User: The target is actin-related protein 2/3 complex subunit 5 from land plants (Embryophyta).

Target sequence: MAEEGGRSGGGGGEDREDEDEDSEPVEAIINRIELKSRQVEWLLKSAQYAEALKTALDDSPTKTRDETCKSANWVVVHRVLMASKDTDALLSTLESEFYDILMKYIYRGLSTGDRPTCEQCLRLHEKLTEKAGMGCIVRALADKRHTV

Starting minibinder: PSDEIVDRFVQEQVEKAERRLGRPVLPKVVKYFRRTVLRLVKEYPDLSKDEVKELVKGLKDLFYGN

The two are predicted to dock like this:
């Protein structure tokens, strides 16, 4: 796979075969998620649900294949989704840059089969689709490269 | 596809889902699934049959909601 490092100028210093994936260490990703998790807890205690959502979605671990990282951030997102009873208010200030990542988490929630989670994710699916359009659904379902 | 074709398709998917889940799908979820499929085919008329199949496979997750 990797171009040999012994061929200076020929590709050694550019081991491009290794850069097909994000090379960030799993520990670094987990540490950021733990910090984010504490911030989300504080925001939820303060009834700042929209801010908690943005914090949970921001810098989601889509570029890693490590399922521990993905599940850790899912736990943070899931906590926010289940804490709010007013889905309109939760989404009201969400910037469009977060629409696609939120839709991905909605589908992750639907796939769990957990009834309260699925019910909330169905409500969110409808509200987000109204806000973002059908393209959000299509992109979230088609993207197999940057999953949550 | 006509509304009648979509209605038959939706009914088939609902029946399959009910067999798999072992419970009825709520009418509101059926209605939302139908509306979403109609929007998909209208807004994306150029999708291939395989692309439609993959998107519908994902949309069927809505049946887990109530």
């Amino acid at each position: 796979m990797a171009e040999e490092g012994g061929r200076s100028g020929g590709g050694g210093g550019e081991d491009r075969e290794d850069e097909d994936e994000d090379s960030e260490p799993v520990e670094a990703i987990i540490n950021r998620i733990e910090l984010k998790s504490r911030q989300v807890e504080w925001l939820l205690k303060s009834a700042q649900y929209a801010e908690a959502l943005k914090t949970a979605l921001d810098d989601s671990p889509t570029k890693t294949r490590d399922e521990t990282c993905k599940s850790a951030n899912w736990v943070v997102v899931h906590r926010v989704l289940m804490a709010s009873k007013d889905t309109d208010a939760l989404l009201s200030t969400l910037e469009s840059e977060f629409y696609d990542i939120l839709m991905k988490y909605i589908y992750r929630g639907l796939s769990t089969g957990d009834r309260p989670t699925c019910e909330q994710c169905l409500r969110l699916h409808e509200k987000l689709t109204e806000k973002a359009g059908m393209g959000c659904i299509v992109r979230a379902l088609a993207d197999k490269r940057h999953t949550v | 596809p006509s509304d009648e074709i979509v209605d038959r398709f939706v009914q088939e998917q609902v029946e399959k889902a009910e067999r798999r889940l072992g419970r009825p799908v709520l009418p509101k979820v059926v209605k939302y699934f139908r509306r979403t499929v109609l929007r998909l085919v209208k807004e994306y008329p150029d999708l291939s049959k395989d692309e439609v199949k993959e998107l519908v496979k994902g949309l069927k997750d809505l049946f887990y909601g109530n």

Every structure and every effect on binding here comes from computation rather than experiment.

Up, down or flat: how does the binder variant p.Tyr32Ile affect binding?

Model: Down, and by a lot, in the prediction. Tyr32, in the binder's second helix, lies against target Leu122, His125 and Glu126 and hydrogen-bonds to His125. Isoleucine only grazes that histidine, and contacts from binder Asp61, Leu62 and Tyr64 are lost too. A shorter, branched side chain apparently cannot replace the ring and its hydroxyl.

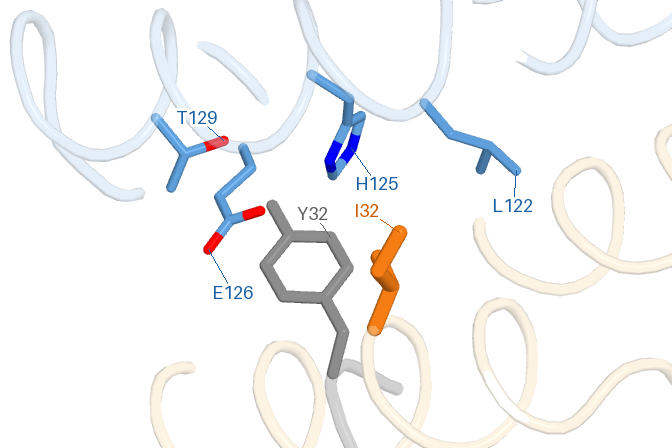
The p.Tyr32Ile site, with the old side chain in gray, the new one in orange, and target Leu122, His125, Glu126 and Thr129 in blue. In every panel, a dashed line is a polar contact in that particular model; the text follows the consensus of the predictions, so the two can differ.

User: Which direction does binding move with p.Leu40Met?

Model: Sharply downward, as modelled. Leu40, also in the binder's second helix, rests on target Met134, whereas methionine just brushes Met134 and Val138. The swap keeps the position hydrophobic, so the trouble may be shape, with a longer, flexible chain settling less snugly.

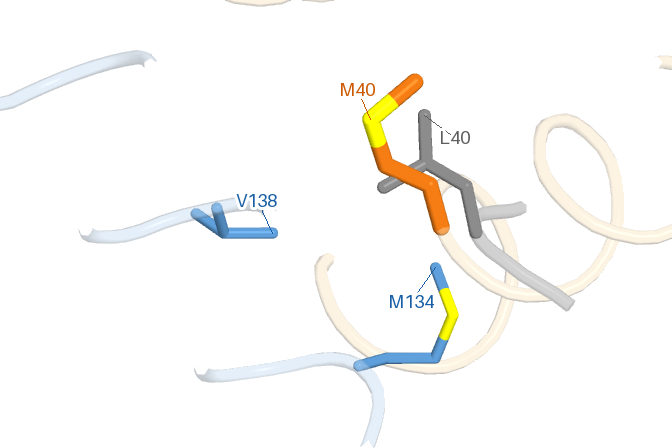
The p.Leu40Met swap beside target Met134 and Val138.

User: Would replacing the running best with the p.Tyr32Asn variant improve our binder?

Model: No, it is a large predicted setback. The binder has no reliable placement on the target, so there are no new contacts to read. Asparagine can form hydrogen bonds, but is probably too small and polar to cover target Leu122, His125 and Glu126 as tyrosine does.

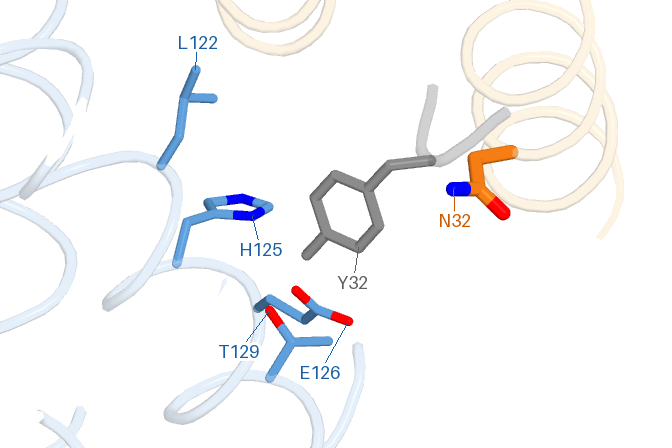
The p.Tyr32Asn swap with target Leu122, His125, Glu126 and Thr129.

User: What happens to binding when the binder carries p.Gly65Trp?

Model: Binding is predicted to deteriorate badly. Gly65, in the binder's tail, skims target Cys118, Glu119 and Leu122. Tryptophan leans on target Arg115 and Cys118, and the binder shifts. Some contacts appear, including a hydrogen bond from binder Tyr32 to the backbone of target Glu126, but binder Asp61, Leu62 and Tyr64 leave target Leu110, His125 and Cys118, respectively. The added bulk seems to force a poor trade.

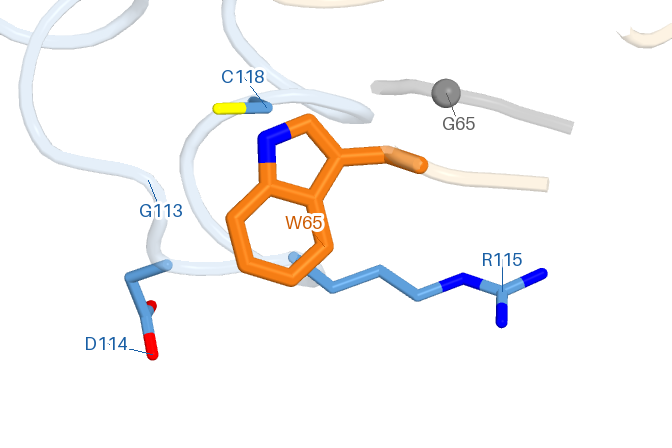
The p.Gly65Trp swap near target Arg115 and Cys118, with the old binder laid onto the new pose.

User: Any binding benefit from p.Leu62Val?

Model: None. It is a serious predicted liability. Leu62 reaches from the binder's third helix to target Leu122 and His125, and with valine no convincing arrangement of the complex emerges. Valine is shorter and less comfortable in a helix, and either could matter.

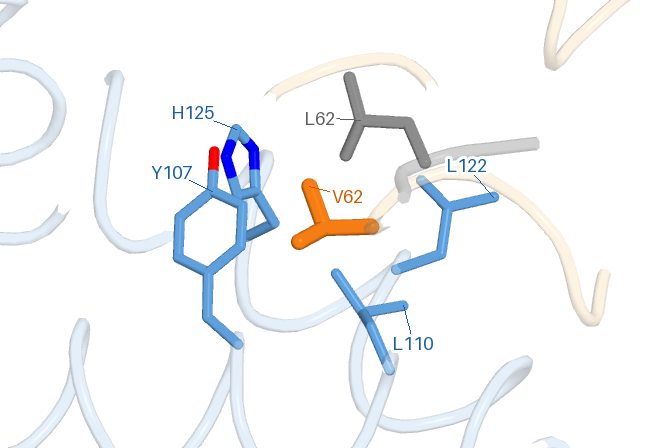
The p.Leu62Val variant laid onto the earlier pose, with target Tyr107, Leu110, Leu122 and His125.

User: Is binding up, down or flat with p.Leu40Asp?

Model: Far down, by the computation. Where leucine sits against target Met134, the aspartate variant cannot be placed with confidence. Putting a carboxylate against that greasy side chain would probably cost it water without supplying a polar partner.

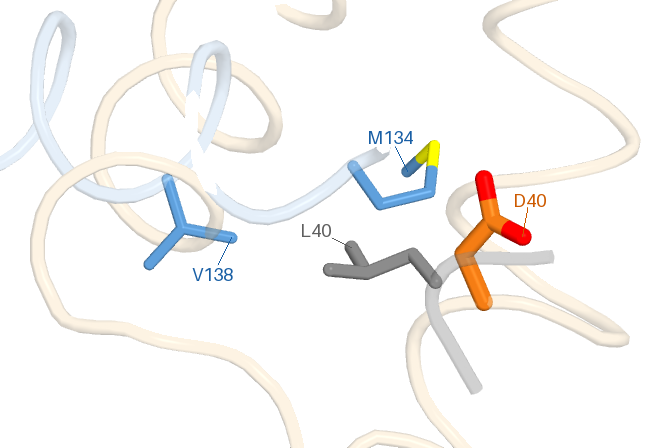
The p.Leu40Asp variant laid onto the earlier pose, beside target Met134 and Val138.

User: Which way does p.Leu40Tyr move binding?

Model: Steeply downward, in the prediction. The binder's position is again uncertain. Tyrosine offers plenty of nonpolar surface, but its large, rigid ring may not fit the space leucine occupies beside target Met134.

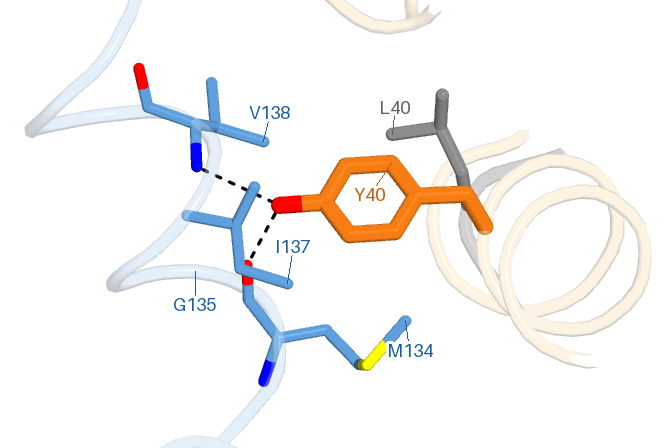
The p.Leu40Tyr swap with target Met134, Gly135, Ile137 and Val138.

User: Would the p.Leu62Asn variant improve on the running best?

Model: No, the modelled setback is large. The binder shifts, taking position 62 from target Leu122 and His125 to Tyr107 and Leu141. Binder Leu26 and Phe63 gain contacts, while binder Leu55 leaves target Val138 and Leu141, and binder Asp61 leaves target Leu110. A polar amide is probably a poor match for such hydrophobic surroundings. The starting design remains the running best.

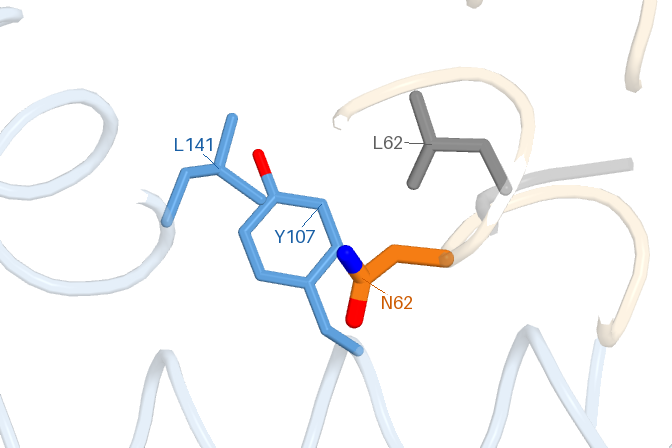
The p.Leu62Asn swap near target Tyr107 and Leu141, with the old binder laid onto the new pose.

User: What happens to binding with p.Asp61Phe?

Model: Binding is predicted to improve. Asp61, in the binder's third helix, holds a charge against target Tyr107 and Leu110. Phenylalanine keeps those neighbors and also reaches target Ser111. An aromatic ring plausibly suits this largely nonpolar patch better than a carboxylate. This variant becomes the running best, and the swap is carried forward.

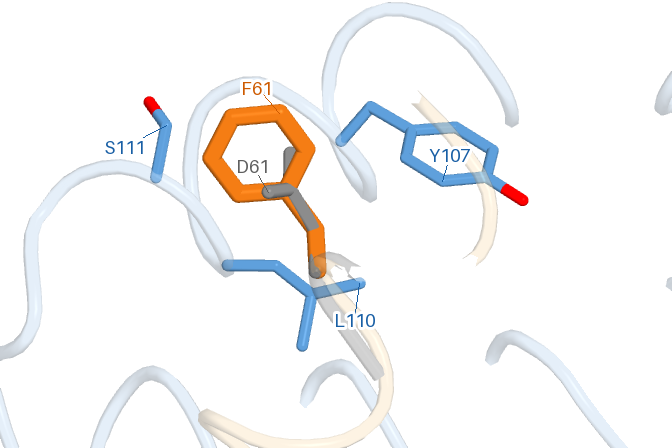
The p.Asp61Phe swap with target Tyr107, Leu110 and Ser111.

User: Any binding benefit from adding p.Val56Ala?

Model: None. It is a predicted liability. Neither residue at this spot in the binder's third helix touches the target consistently, so the contacts do not explain the result. Valine may help support the binder's own fold.

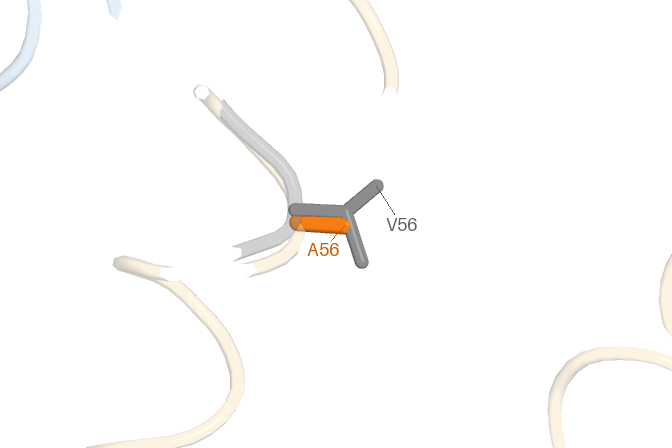
The p.Val56Ala swap, with no target residue close enough to be drawn.

User: Up, down or flat for p.Arg39Leu?

Model: Down heavily, as computed. Arg39, in the binder's second helix, lies along target Met134, and the leucine variant finds no dependable binding position. Leucine might seem a natural partner for methionine, but arginine's reach or its charged tip may be needed here.

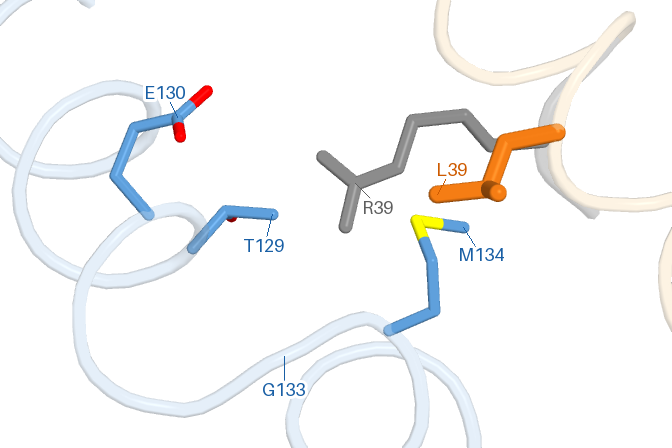
The p.Arg39Leu variant laid onto the earlier pose, with target Thr129, Glu130, Gly133 and Met134.

User: Which direction does binding take with p.Tyr64Phe?

Model: Upward, in the prediction. Tyr64, in the binder's third helix, rests on target Cys118. Without the hydroxyl, the ring only grazes target Ser111, and the binder repositions. Binder Leu26 now meets target Arg115 and Cys118, and binder Lys28 forms a salt bridge with target Glu119. Binder Arg23 moves away from the like-charged target Arg115, while binder Thr36 leaves target Met134.

The gain therefore seems to come from the new placement and its better charge pairing, more than from the ring's own contact. The running best is now p.Asp61Phe/p.Tyr64Phe.

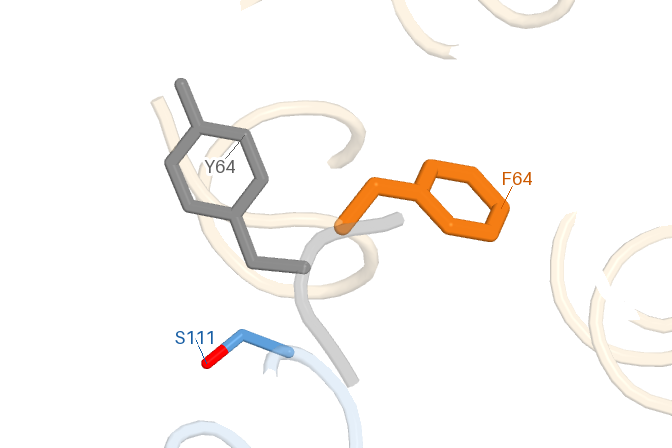
The p.Tyr64Phe swap near target Ser111, with the old binder laid onto the new pose.

User: Would adding p.Leu55Trp improve the running best?

Model: No, it is a lateral change in predicted binding. Leu55, in the binder's third helix, now only skims target Leu141, whereas tryptophan settles against both Val138 and Leu141. The site evidently has room, but the extra contact brings no clear gain, and the swap is not kept.

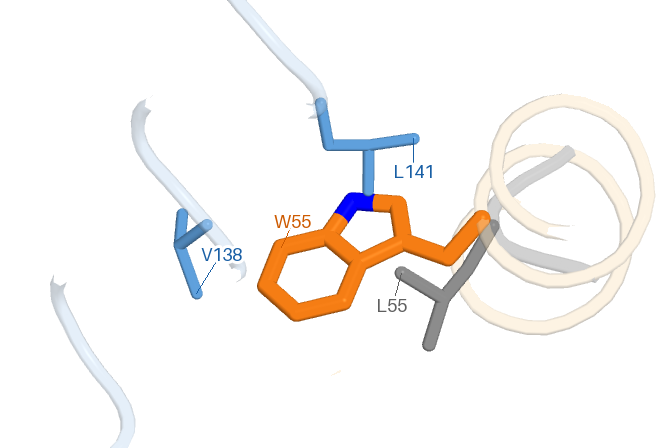
The p.Leu55Trp swap beside target Val138 and Leu141.

User: What happens when the binder carries p.Leu62Met?

Model: Binding is expected to deteriorate. In the running best, binder Leu62 sits among target Tyr107, Ala140 and Leu141. Methionine touches the same residues, so contacts alone do not account for the drop. Leucine's branched shape may fit more closely, with less flexibility to give up.

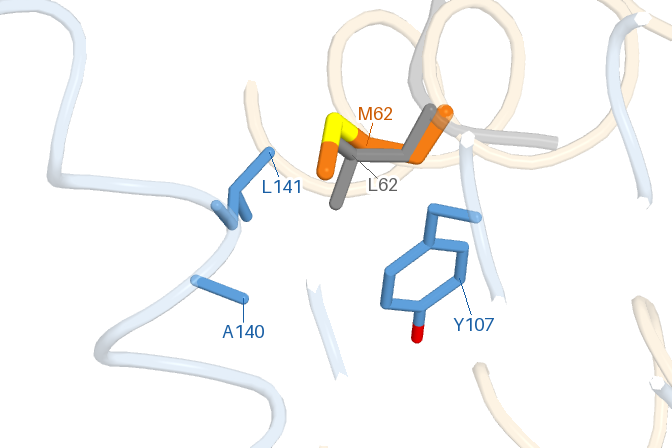
The p.Leu62Met swap with target Tyr107, Ala140 and Leu141.

User: Any benefit from p.Tyr32Trp?

Model: None. It is a major predicted liability. Tryptophan still covers target Leu122 and His125 and hydrogen-bonds to the histidine, but loses tyrosine's packing and backbone hydrogen bond with target Glu126. The salt bridge from binder Arg35 to that glutamate goes too, though binder Thr36 gains contact with target Ile137. The larger ring appears to upset the fit around Glu126.

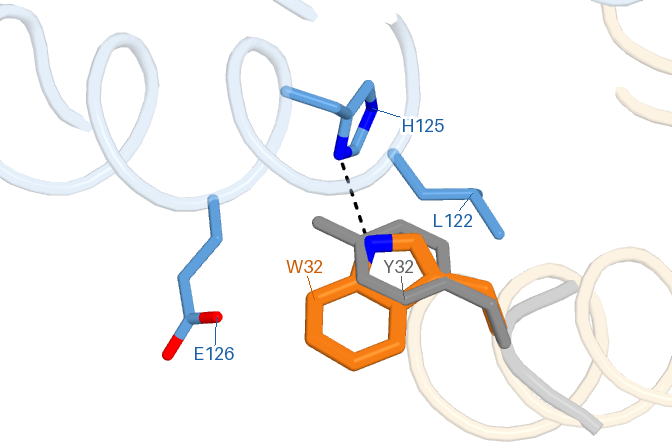
The p.Tyr32Trp swap with target Leu122, His125 and Glu126.

User: Up, down or flat: what does p.Leu26His do to binding?

Model: Down by a wide margin, as modelled. Leu26, in the loop before the binder's second helix, lies against target Arg115 and Cys118. Histidine keeps the arginine contact, loses the cysteine and hydrogen-bonds to target Glu119, which loses its salt bridge with binder Lys28. The new bond probably fails to repay the lost packing and charge pairing.

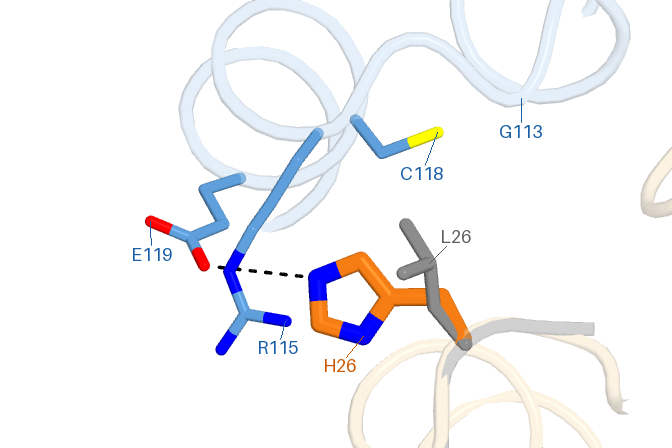
The p.Leu26His swap with target Gly113, Arg115, Cys118 and Glu119.

User: Which way does binding move with p.Thr36Glu?

Model: Far downward, in the prediction. Thr36, in the binder's second helix, lightly touches target His125 and Ile137, and glutamate leaves the complex without a trustworthy structure. Even a position with so little contact may be too enclosed for a longer, charged side chain.

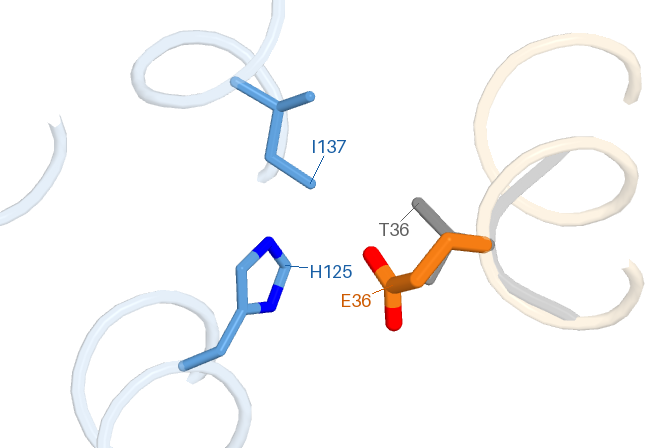
The p.Thr36Glu variant laid onto the earlier pose, beside target His125 and Ile137.

User: Would trading the running best for the p.Leu59Thr variant help?

Model: No, it is a severe computed setback. Leu59, in the binder's third helix, presses against target Leu141, which threonine hardly reaches. Binder Lys28 also loses its salt bridge with target Glu119, and binder Glu43 leaves target Met134. This leucine pairing may steady distant parts of the interface.

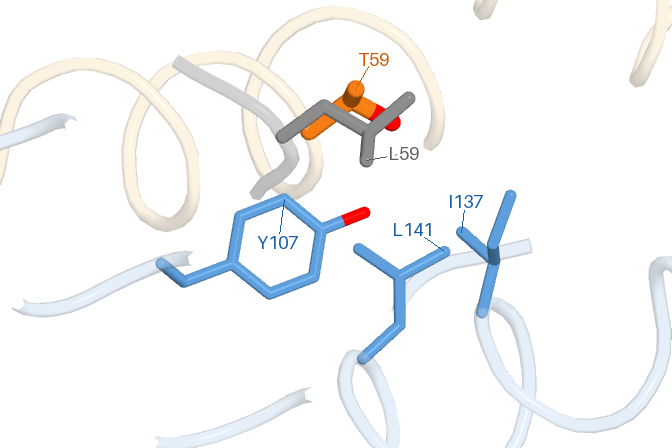
The p.Leu59Thr swap with target Tyr107, Ile137 and Leu141.

User: What happens to binding with p.Leu40Val?

Model: Predicted binding stays about level, so the swap is not kept. Binder Leu40 now contacts target Met134 and Ile137, and valine retains Met134. Compact, branched hydrophobic residues seem to suit this position better than methionine, aspartate or tyrosine, although those swaps are judged on the starting design.

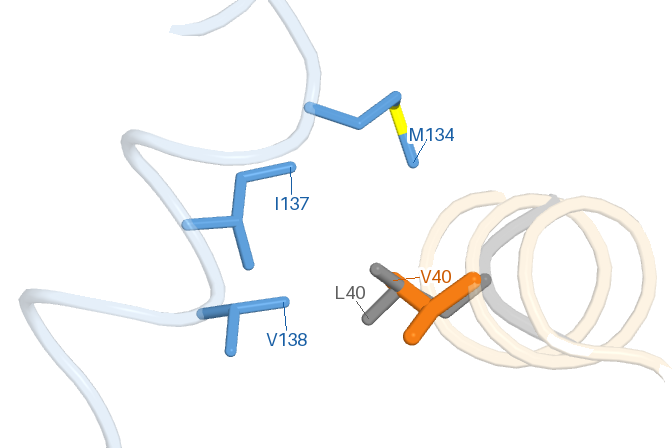
The p.Leu40Val swap with target Met134, Ile137 and Val138.

User: Which design is best overall?

Model: The p.Asp61Phe/p.Tyr64Phe variant, which has a confidently modelled interface and is predicted to bind far better than the start.

Final sequence: PSDEIVDRFVQEQVEKAERRLGRPVLPKVVKYFRRTVLRLVKEYPDLSKDEVKELVKGLKFLFFGN

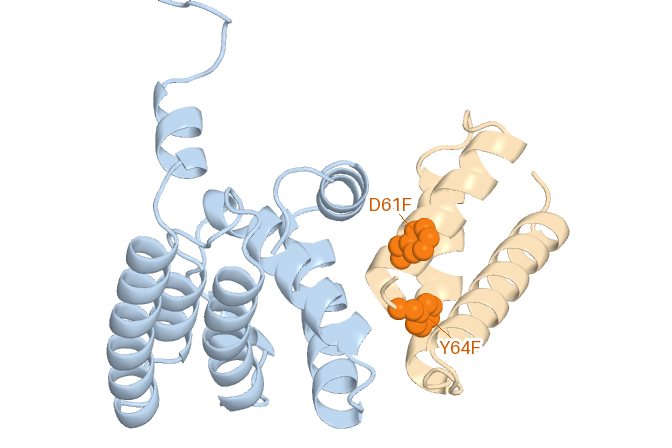
The whole final complex, with the target in pale blue, the binder in pale orange and the side chains changed by p.Asp61Phe/p.Tyr64Phe as orange spheres.

User: What does this target want from a binder?

Model: The predictions favor closely fitted hydrophobic contacts supported by salt bridges. In the binder's second helix, they favor tyrosine at 32 against target Leu122, His125 and Glu126, with binder Lys28 and Arg35 pairing with target Glu119 and Glu126. Target Met134 is best met by arginine at binder position 39 and leucine or valine at 40, while leucine at loop position 26 suits target Arg115 and Cys118.

In the binder's third helix, they favor leucines at 59 and 62 around target Leu141, with binder Phe63 against target Tyr107 and Leu110. Phenylalanine is preferred to aspartate at binder position 61 and to tyrosine at 64, the latter apparently through the placement of the whole binder.

They disfavor small polar residues at binder positions 32, 59 and 62, acids at 36 and 40, histidine at 26, trimming Val56, and tryptophan at 65. Even conservative swaps at 32, 40 and 62 can weaken predicted binding, which suggests that these positions need a particular shape as well as nonpolar surface.